Designing a minibinder against a Pseudoalteromonas polyketide cyclase family protein

How do you cover an oily surface while accommodating the charged and polar groups around it? The site on this target, a Pseudoalteromonas protein of the polyketide cyclase/dehydrase and lipid transport family, mixes helical leucines, isoleucine and phenylalanine with lysine, arginine and serine. Every structure and outcome here comes from computer prediction, with nothing measured at the bench.

Target sequence: MQISESIDIKSSKMRVWSVITDIENASTWLSNIISIEIIDSPDNGINGLKWKEVRNFCGKEASEVMWITDSIENEHYRVRAESHGAVYLSQLSLAESDGTTTLTMSFRAEPQTFLAKLLSKIMTRFVLNSMIKEIQKDLTDIKEYVESASG

Starting binder, 73 residues in three helices: DDDEDEDELIELLKAMIEELKAAAKNGTRGGFKQAYFFLDIAFDNYLHHHHHPNDRVEELLRELLAIARAAMR

In silico complex, binder last:
Amino acid sequence: MQISESIDIKSSKMRVWSVITDIENASTWLSNIISIEIIDSPDNGINGLKWKEVRNFCGKEASEVMWITDSIENEHYRVRAESHGAVYLSQLSLAESDGTTTLTMSFRAEPQTFLAKLLSKIMTRFVLNSMIKEIQKDLTDIKEYVESASG
Amino acid sequence: DDDEDEDELIELLKAMIEELKAAAKNGTRGGFKQAYFFLDIAFDNYLHHHHHPNDRVEELLRELLAIARAAMR
């Protein structure tokens, strides 16, 4: 399963970056986040930041432990989660042109077991469109937060 | 959805049923809670987004949910 969605935000990439890297306070800029618990904080930068995220996912409460694996400041960061036979990989990336930043959020699931492969096929068949809508909602939340705060 | 597409879906769901049964028999407990969570979403989406849900697909989804629920206990 693989998804990529984008949104244009009328703000600088530095401003958008400051919002999307504020993981501890994600419930203030994402309406689907119920809570964040920081598990590990790196000494420098954001690489290695690890948290437990509880969110509303497709109408159900979901909980997942995830961490930032790598990043380039003001350009992108990548997030990894591992859960029962699958690896989940996300990326948030920024590109600025003429005072507008395009934020792209991508998601990929890499099933490692036969059971996880079957489940992934079922999810792709029945849930893909709902997952796209969840990502679009997150992007819209970020856009609205950034644009209303800059006033 | 095409009729051939639903036939492939039915075979996928049957394969998933057999795999969940085998995992439960072998004492594998990891992943059944996650499987139930996603299958529950899949079932809700199937019922809400299809004008003409296939009775066999619905029956297989209900069976999958029951197997996953029983196994996670």

Each mutant is compared with the parent, the best design so far. Residues belong to the binder unless marked as the target's.

1. Q: F38 in helix 2 packs against target L119 and M123, while N45 hydrogen-bonds to target S130 and the F126 backbone. What would you expect F38R+N45A to do to binding? A: Probably weaken it, the prediction says. R38 keeps target M123 and hydrogen-bonds to target Y88, but leaves L119, and A45 loses both hydrogen bonds. Either a charge among oily groups or the missing amide could be responsible.

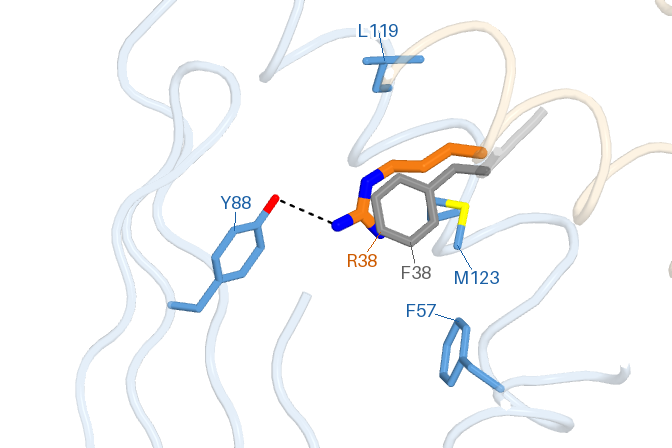
F38R near target F57, Y88, L119 and M123, with the old side chain gray, the new one orange and the target blue. Here and below, any dashes link polar atoms that lie close in one sampled model; some don't hold up in repeat predictions, and the text doesn't count them.

2. Q: Q34 hydrogen-bonds to target S83 and Y88 and touches H84, while Y46 rests on target F126. Is Q34D+Y46E a worse predicted binder than the parent? A: No, it is about equivalent. D34 only grazes the target and E46 still reaches F126, suggesting that neither the glutamine's hydrogen bonds nor the tyrosine ring is essential.

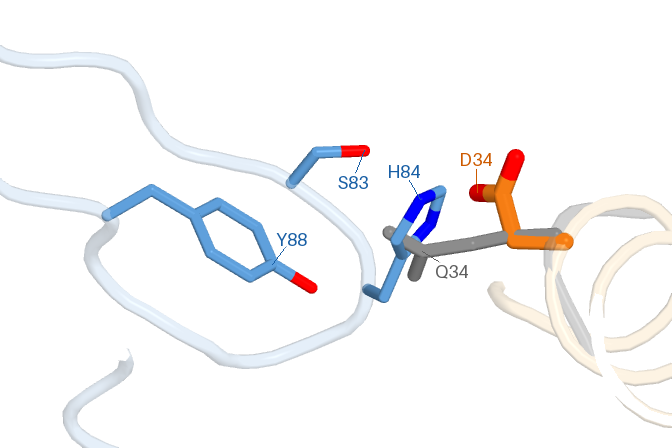
Q34D beside target S83, H84 and Y88.

3. Q: Y46V puts a small branched side chain where the ring meets target F126. Would you keep or drop it? A: Either way, predicted binding hardly shifts, so the parent stays. V46 maintains the contact, which apparently needs no aromatic ring.

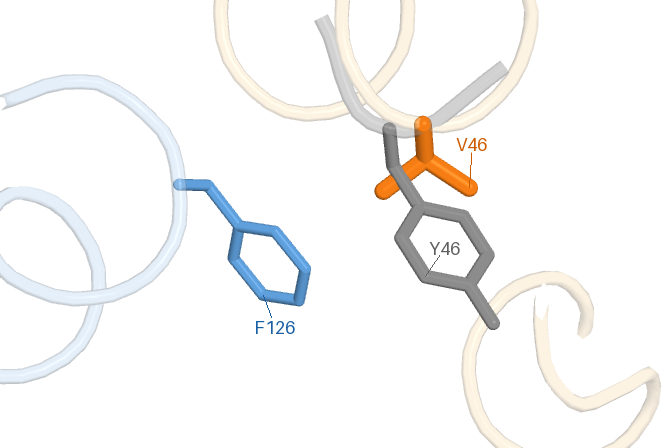
Y46V beside target F126.

4. Q: D5 in helix 1 makes a backbone hydrogen bond with target R125. Could D5A weaken the interaction? A: Unlikely; it is predicted to stay similar. A5 has no stable contact, so this bond seems to add little.

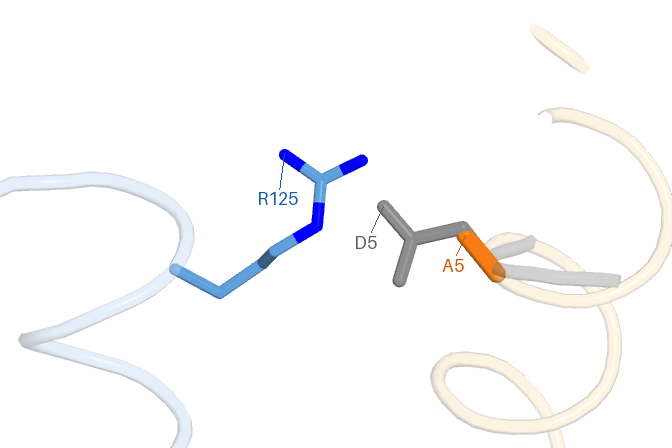
D5A near target R125.

5. Q: Q34 bonds to target S83 and Y88, and L61 in helix 3 leans on target F126. How would you expect Q34R+L61P to affect binding? A: It is predicted to weaken greatly, and no reliable bound arrangement emerges. Proline may disrupt helix 3, or arginine may fit poorly; this pair cannot tell us which.

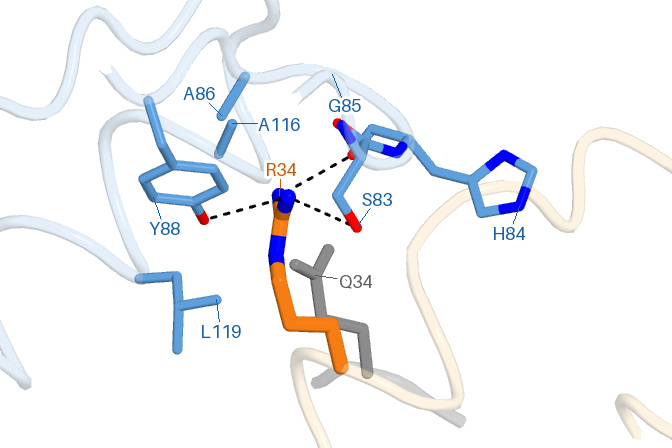
Q34R with target S83, H84, Y88 and neighbors.

6. Q: L39 in helix 2 lies against target L119 and I122. Is L39R worse at binding than the parent? A: Yes, it is predicted to be far worse, and the complex cannot be placed with confidence. The likely cause is the cost of burying a charge against hydrocarbon side chains.

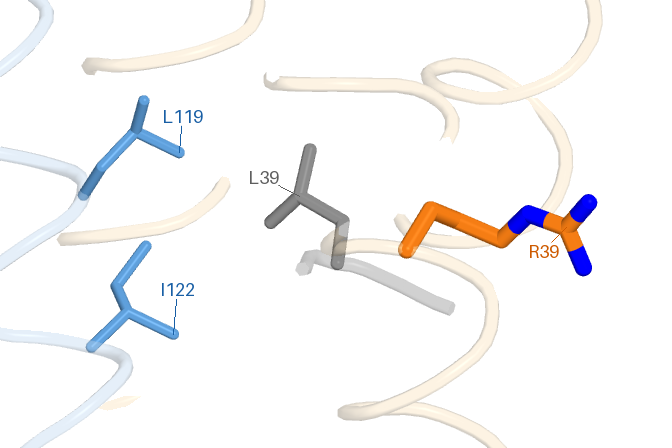
L39R with target L119 and I122.

7. Q: L61 touches target F126. Would you keep or drop L61F? A: Keep it; predicted binding improves, making this the parent. F61 meets the same residue, and helix 1 contacts shift, with L12 gaining target L118 while L13 and M16 lose target I122. A phenyl ring plausibly fits against F126 better than leucine does.

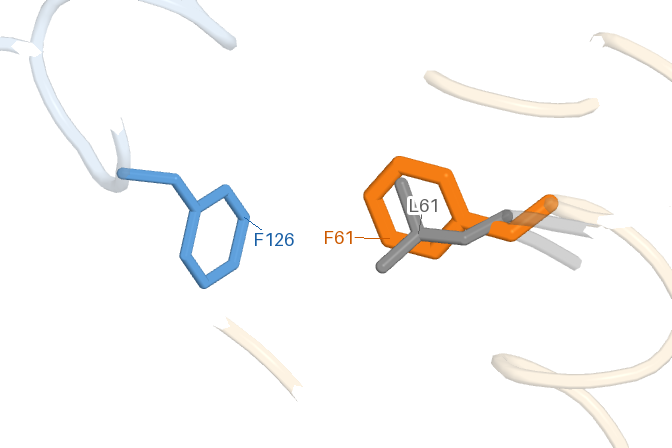
L61F beside target F126.

8. Q: L9 in helix 1 contacts target F126, while the loop residue H50 has no lasting contact. Could L9A+H50F weaken the interaction? A: Unlikely; it is predicted to strengthen it, and both substitutions carry forward. A9 draws back from target F126 as F50 and L13 settle against it. The smaller residue may make room for the new ring, though neither substitution is tested alone.

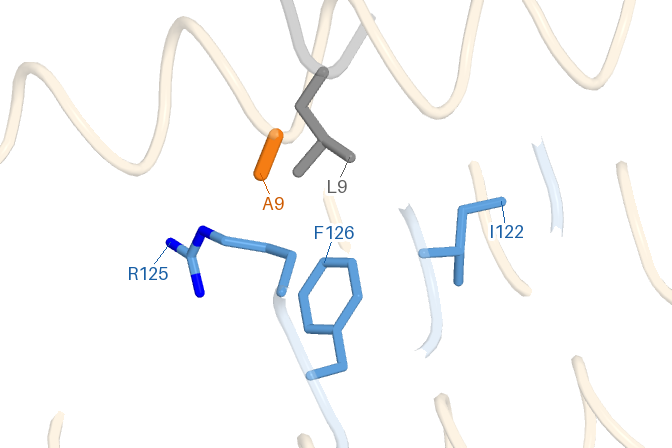
L9A near target I122, R125 and F126.

9. Q: A23 in helix 1 makes no regular contact, and I41 in helix 2 touches target F57, K60 and V127. What do you expect from A23M+I41V? A: Stronger binding is predicted, and this mutant becomes the parent. M23 reaches target L115, V41 retains all three partners, and F38 picks up target L119. Wider nonpolar coverage may explain the gain, but the credit belongs to the pair.

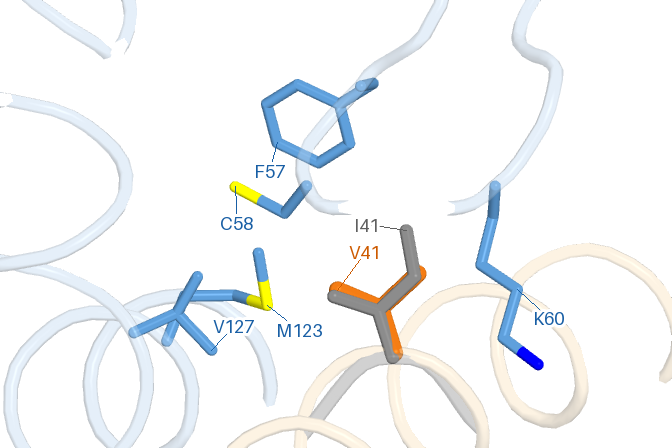
I41V among target F57, C58, K60, M123 and V127.

10. Q: D5E lengthens the residue whose backbone bond links it to target R125. Is this mutant worse than the parent? A: No, the prediction is about level. E5 merely brushes the arginine, again suggesting a dispensable bond.

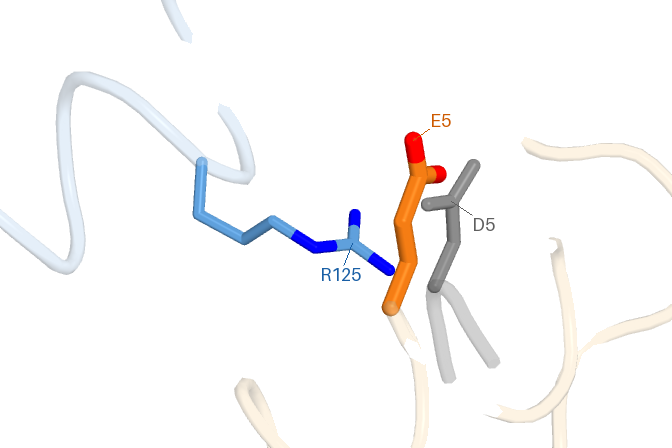
D5E near target R125.

11. Q: A9 now touches target R125, and V41 contacts target F57, K60 and V127. Would you keep or drop A9D+V41M? A: Either way, predicted binding is much the same, and the parent stands. D9 forms a salt bridge with target R125, and M41 adds target C58 and M123, while F37 loses target F57. Extra contacts need not help, perhaps because stripping water from charged groups offsets their attraction.

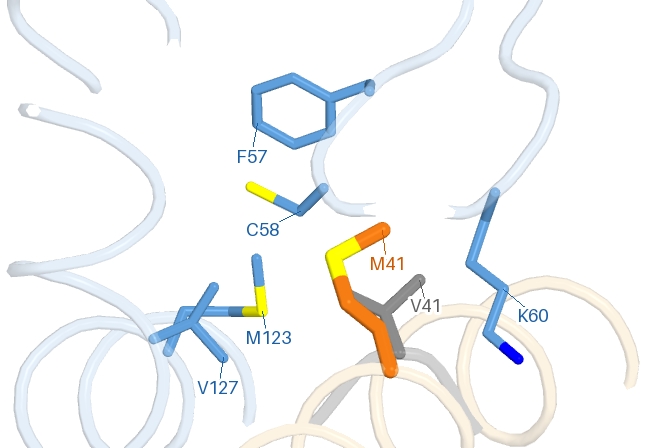
V41M among target F57, C58, K60, M123 and V127.

12. Q: F50 and F61 both press on target F126. Could F50Y+F61W weaken the interaction? A: Yes, the model says it likely does. Y50 leaves F126 and only skims target R125, while W61 keeps F126 and reaches target I122, which L13 loses. The added hydroxyl or the bulkier ring may upset a close fit.

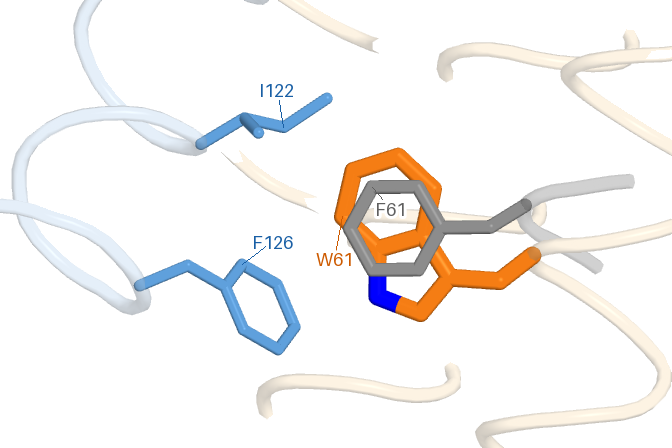
F61W beside target I122 and F126.

13. Q: M16 in helix 1 spans target L115, L118, L119 and I122, and F38 covers target L119 and M123. What should M16I+F38L do to binding? A: Probably little, according to the prediction. I16 retains only target L118 and I122, while L38 keeps both partners. A15 and L20 gain target L118 and L115 respectively, which may compensate.

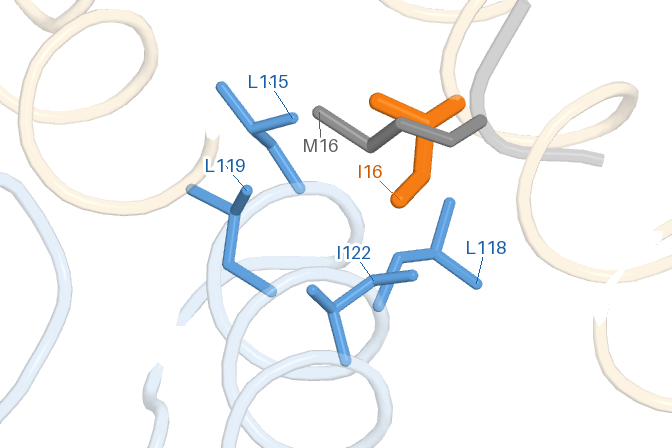
M16I near target L115, L118, L119 and I122.

14. Q: E19 lies along target F114, L115 and L118, and L39 touches target I122. Is E19L+L39I a worse binder? A: No, it is computed to be comparable. L19 keeps the same partners, and I39 just grazes target L119. Since isoleucine is tolerated with so little contact, arginine's trouble at 39 probably involves its charge or length.

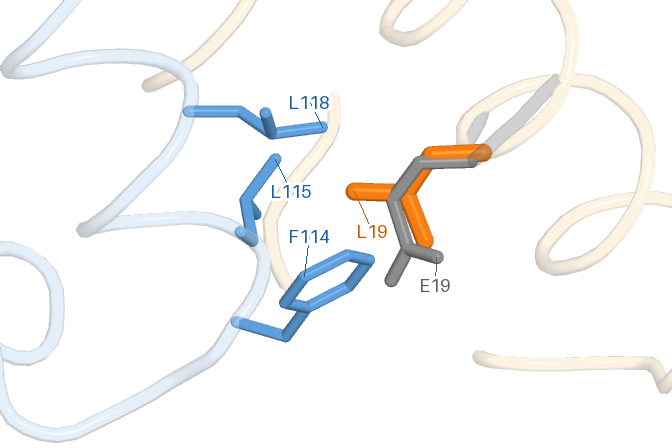
E19L beside target F114, L115 and L118.

15. Q: D5 has its backbone bond with target R125, and E59 in helix 3 has no persistent contact. Would you keep or drop D5E+E59A? A: Either way, expected binding barely moves. E5 again only brushes R125 and A59 stays off the target, so both positions look peripheral.

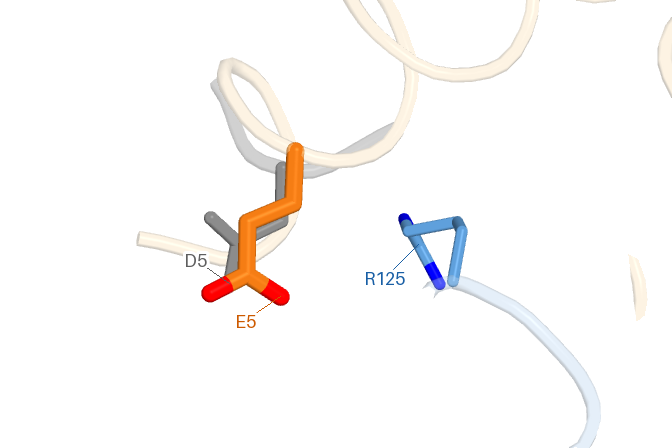
D5E near target R125.

16. Q: D1, at the binder's tip, holds no contact with the target. Could D1N weaken the interaction? A: Unlikely; the modelled strength stays similar. N1 also makes no contact, so removing this charge presumably matters little.

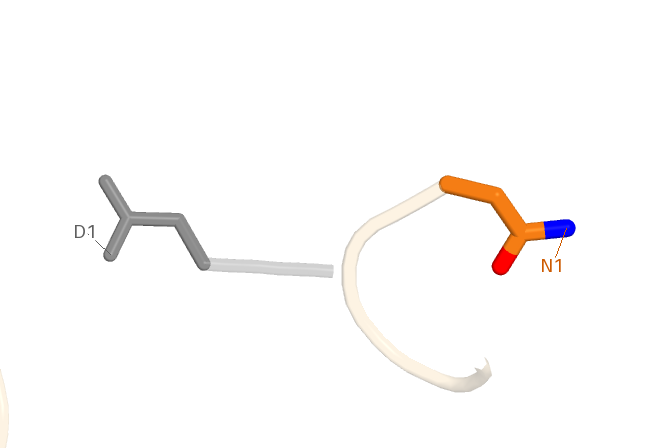
D1N, with the old binder overlaid on the new pose and no target residue close enough to draw.

17. Q: F38 sits against target L119 and M123. What would you expect from F38L alone? A: Probably no change in predicted binding. L38 preserves both contacts, suggesting that a nonpolar side chain suffices here without a ring.

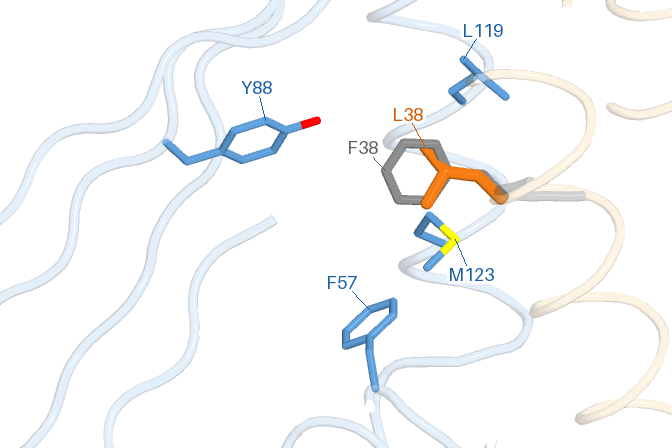
F38L near target F57, Y88, L119 and M123.

The best design is mutant 9, which carries L9A+A23M+I41V+H50F+L61F. Its interface is modelled with confidence, and it is predicted to bind far better than the start.

Final binder: DDDEDEDEAIELLKAMIEELKAMAKNGTRGGFKQAYFFLDVAFDNYLHHFHHPNDRVEELFRELLAIARAAMR

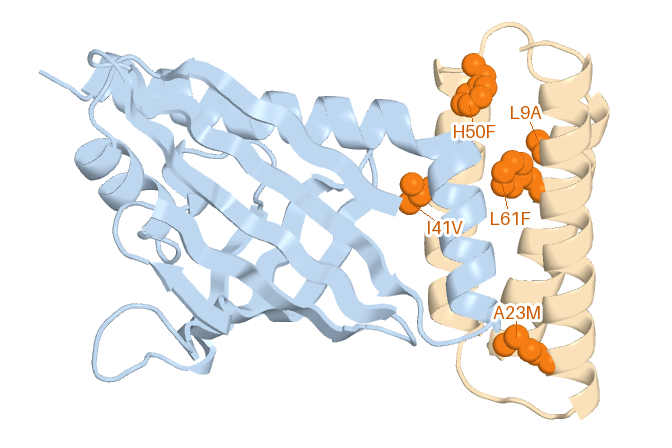
The final complex, with the target pale blue, the binder pale orange and the side chains that differ from the start as orange spheres.

What does this target want? The predictions favor nonpolar coverage of its helical face. Around target F126, they favor phenylalanine at binder position 61 and, alongside a small residue at 9, at 50, with L13, Y46 and V57 completing the cluster. Target L115, L118, L119, I122 and M123 are covered by L12, M16, M23, F38 and L39, and similar nonpolar residues are tolerated at 16, 38 and 39. F37 and V41 cover target F57 and K60.

The favored design also retains N45's hydrogen bonds and the salt bridge from D40 to target K60, though neither is tested alone. Positions 1, 5, 19, 46 and 59 appear permissive. The predictions argue most clearly against arginine at 39. They also disfavor F38R+N45A, F50Y+F61W and especially Q34R+L61P, without singling out either member of each pair.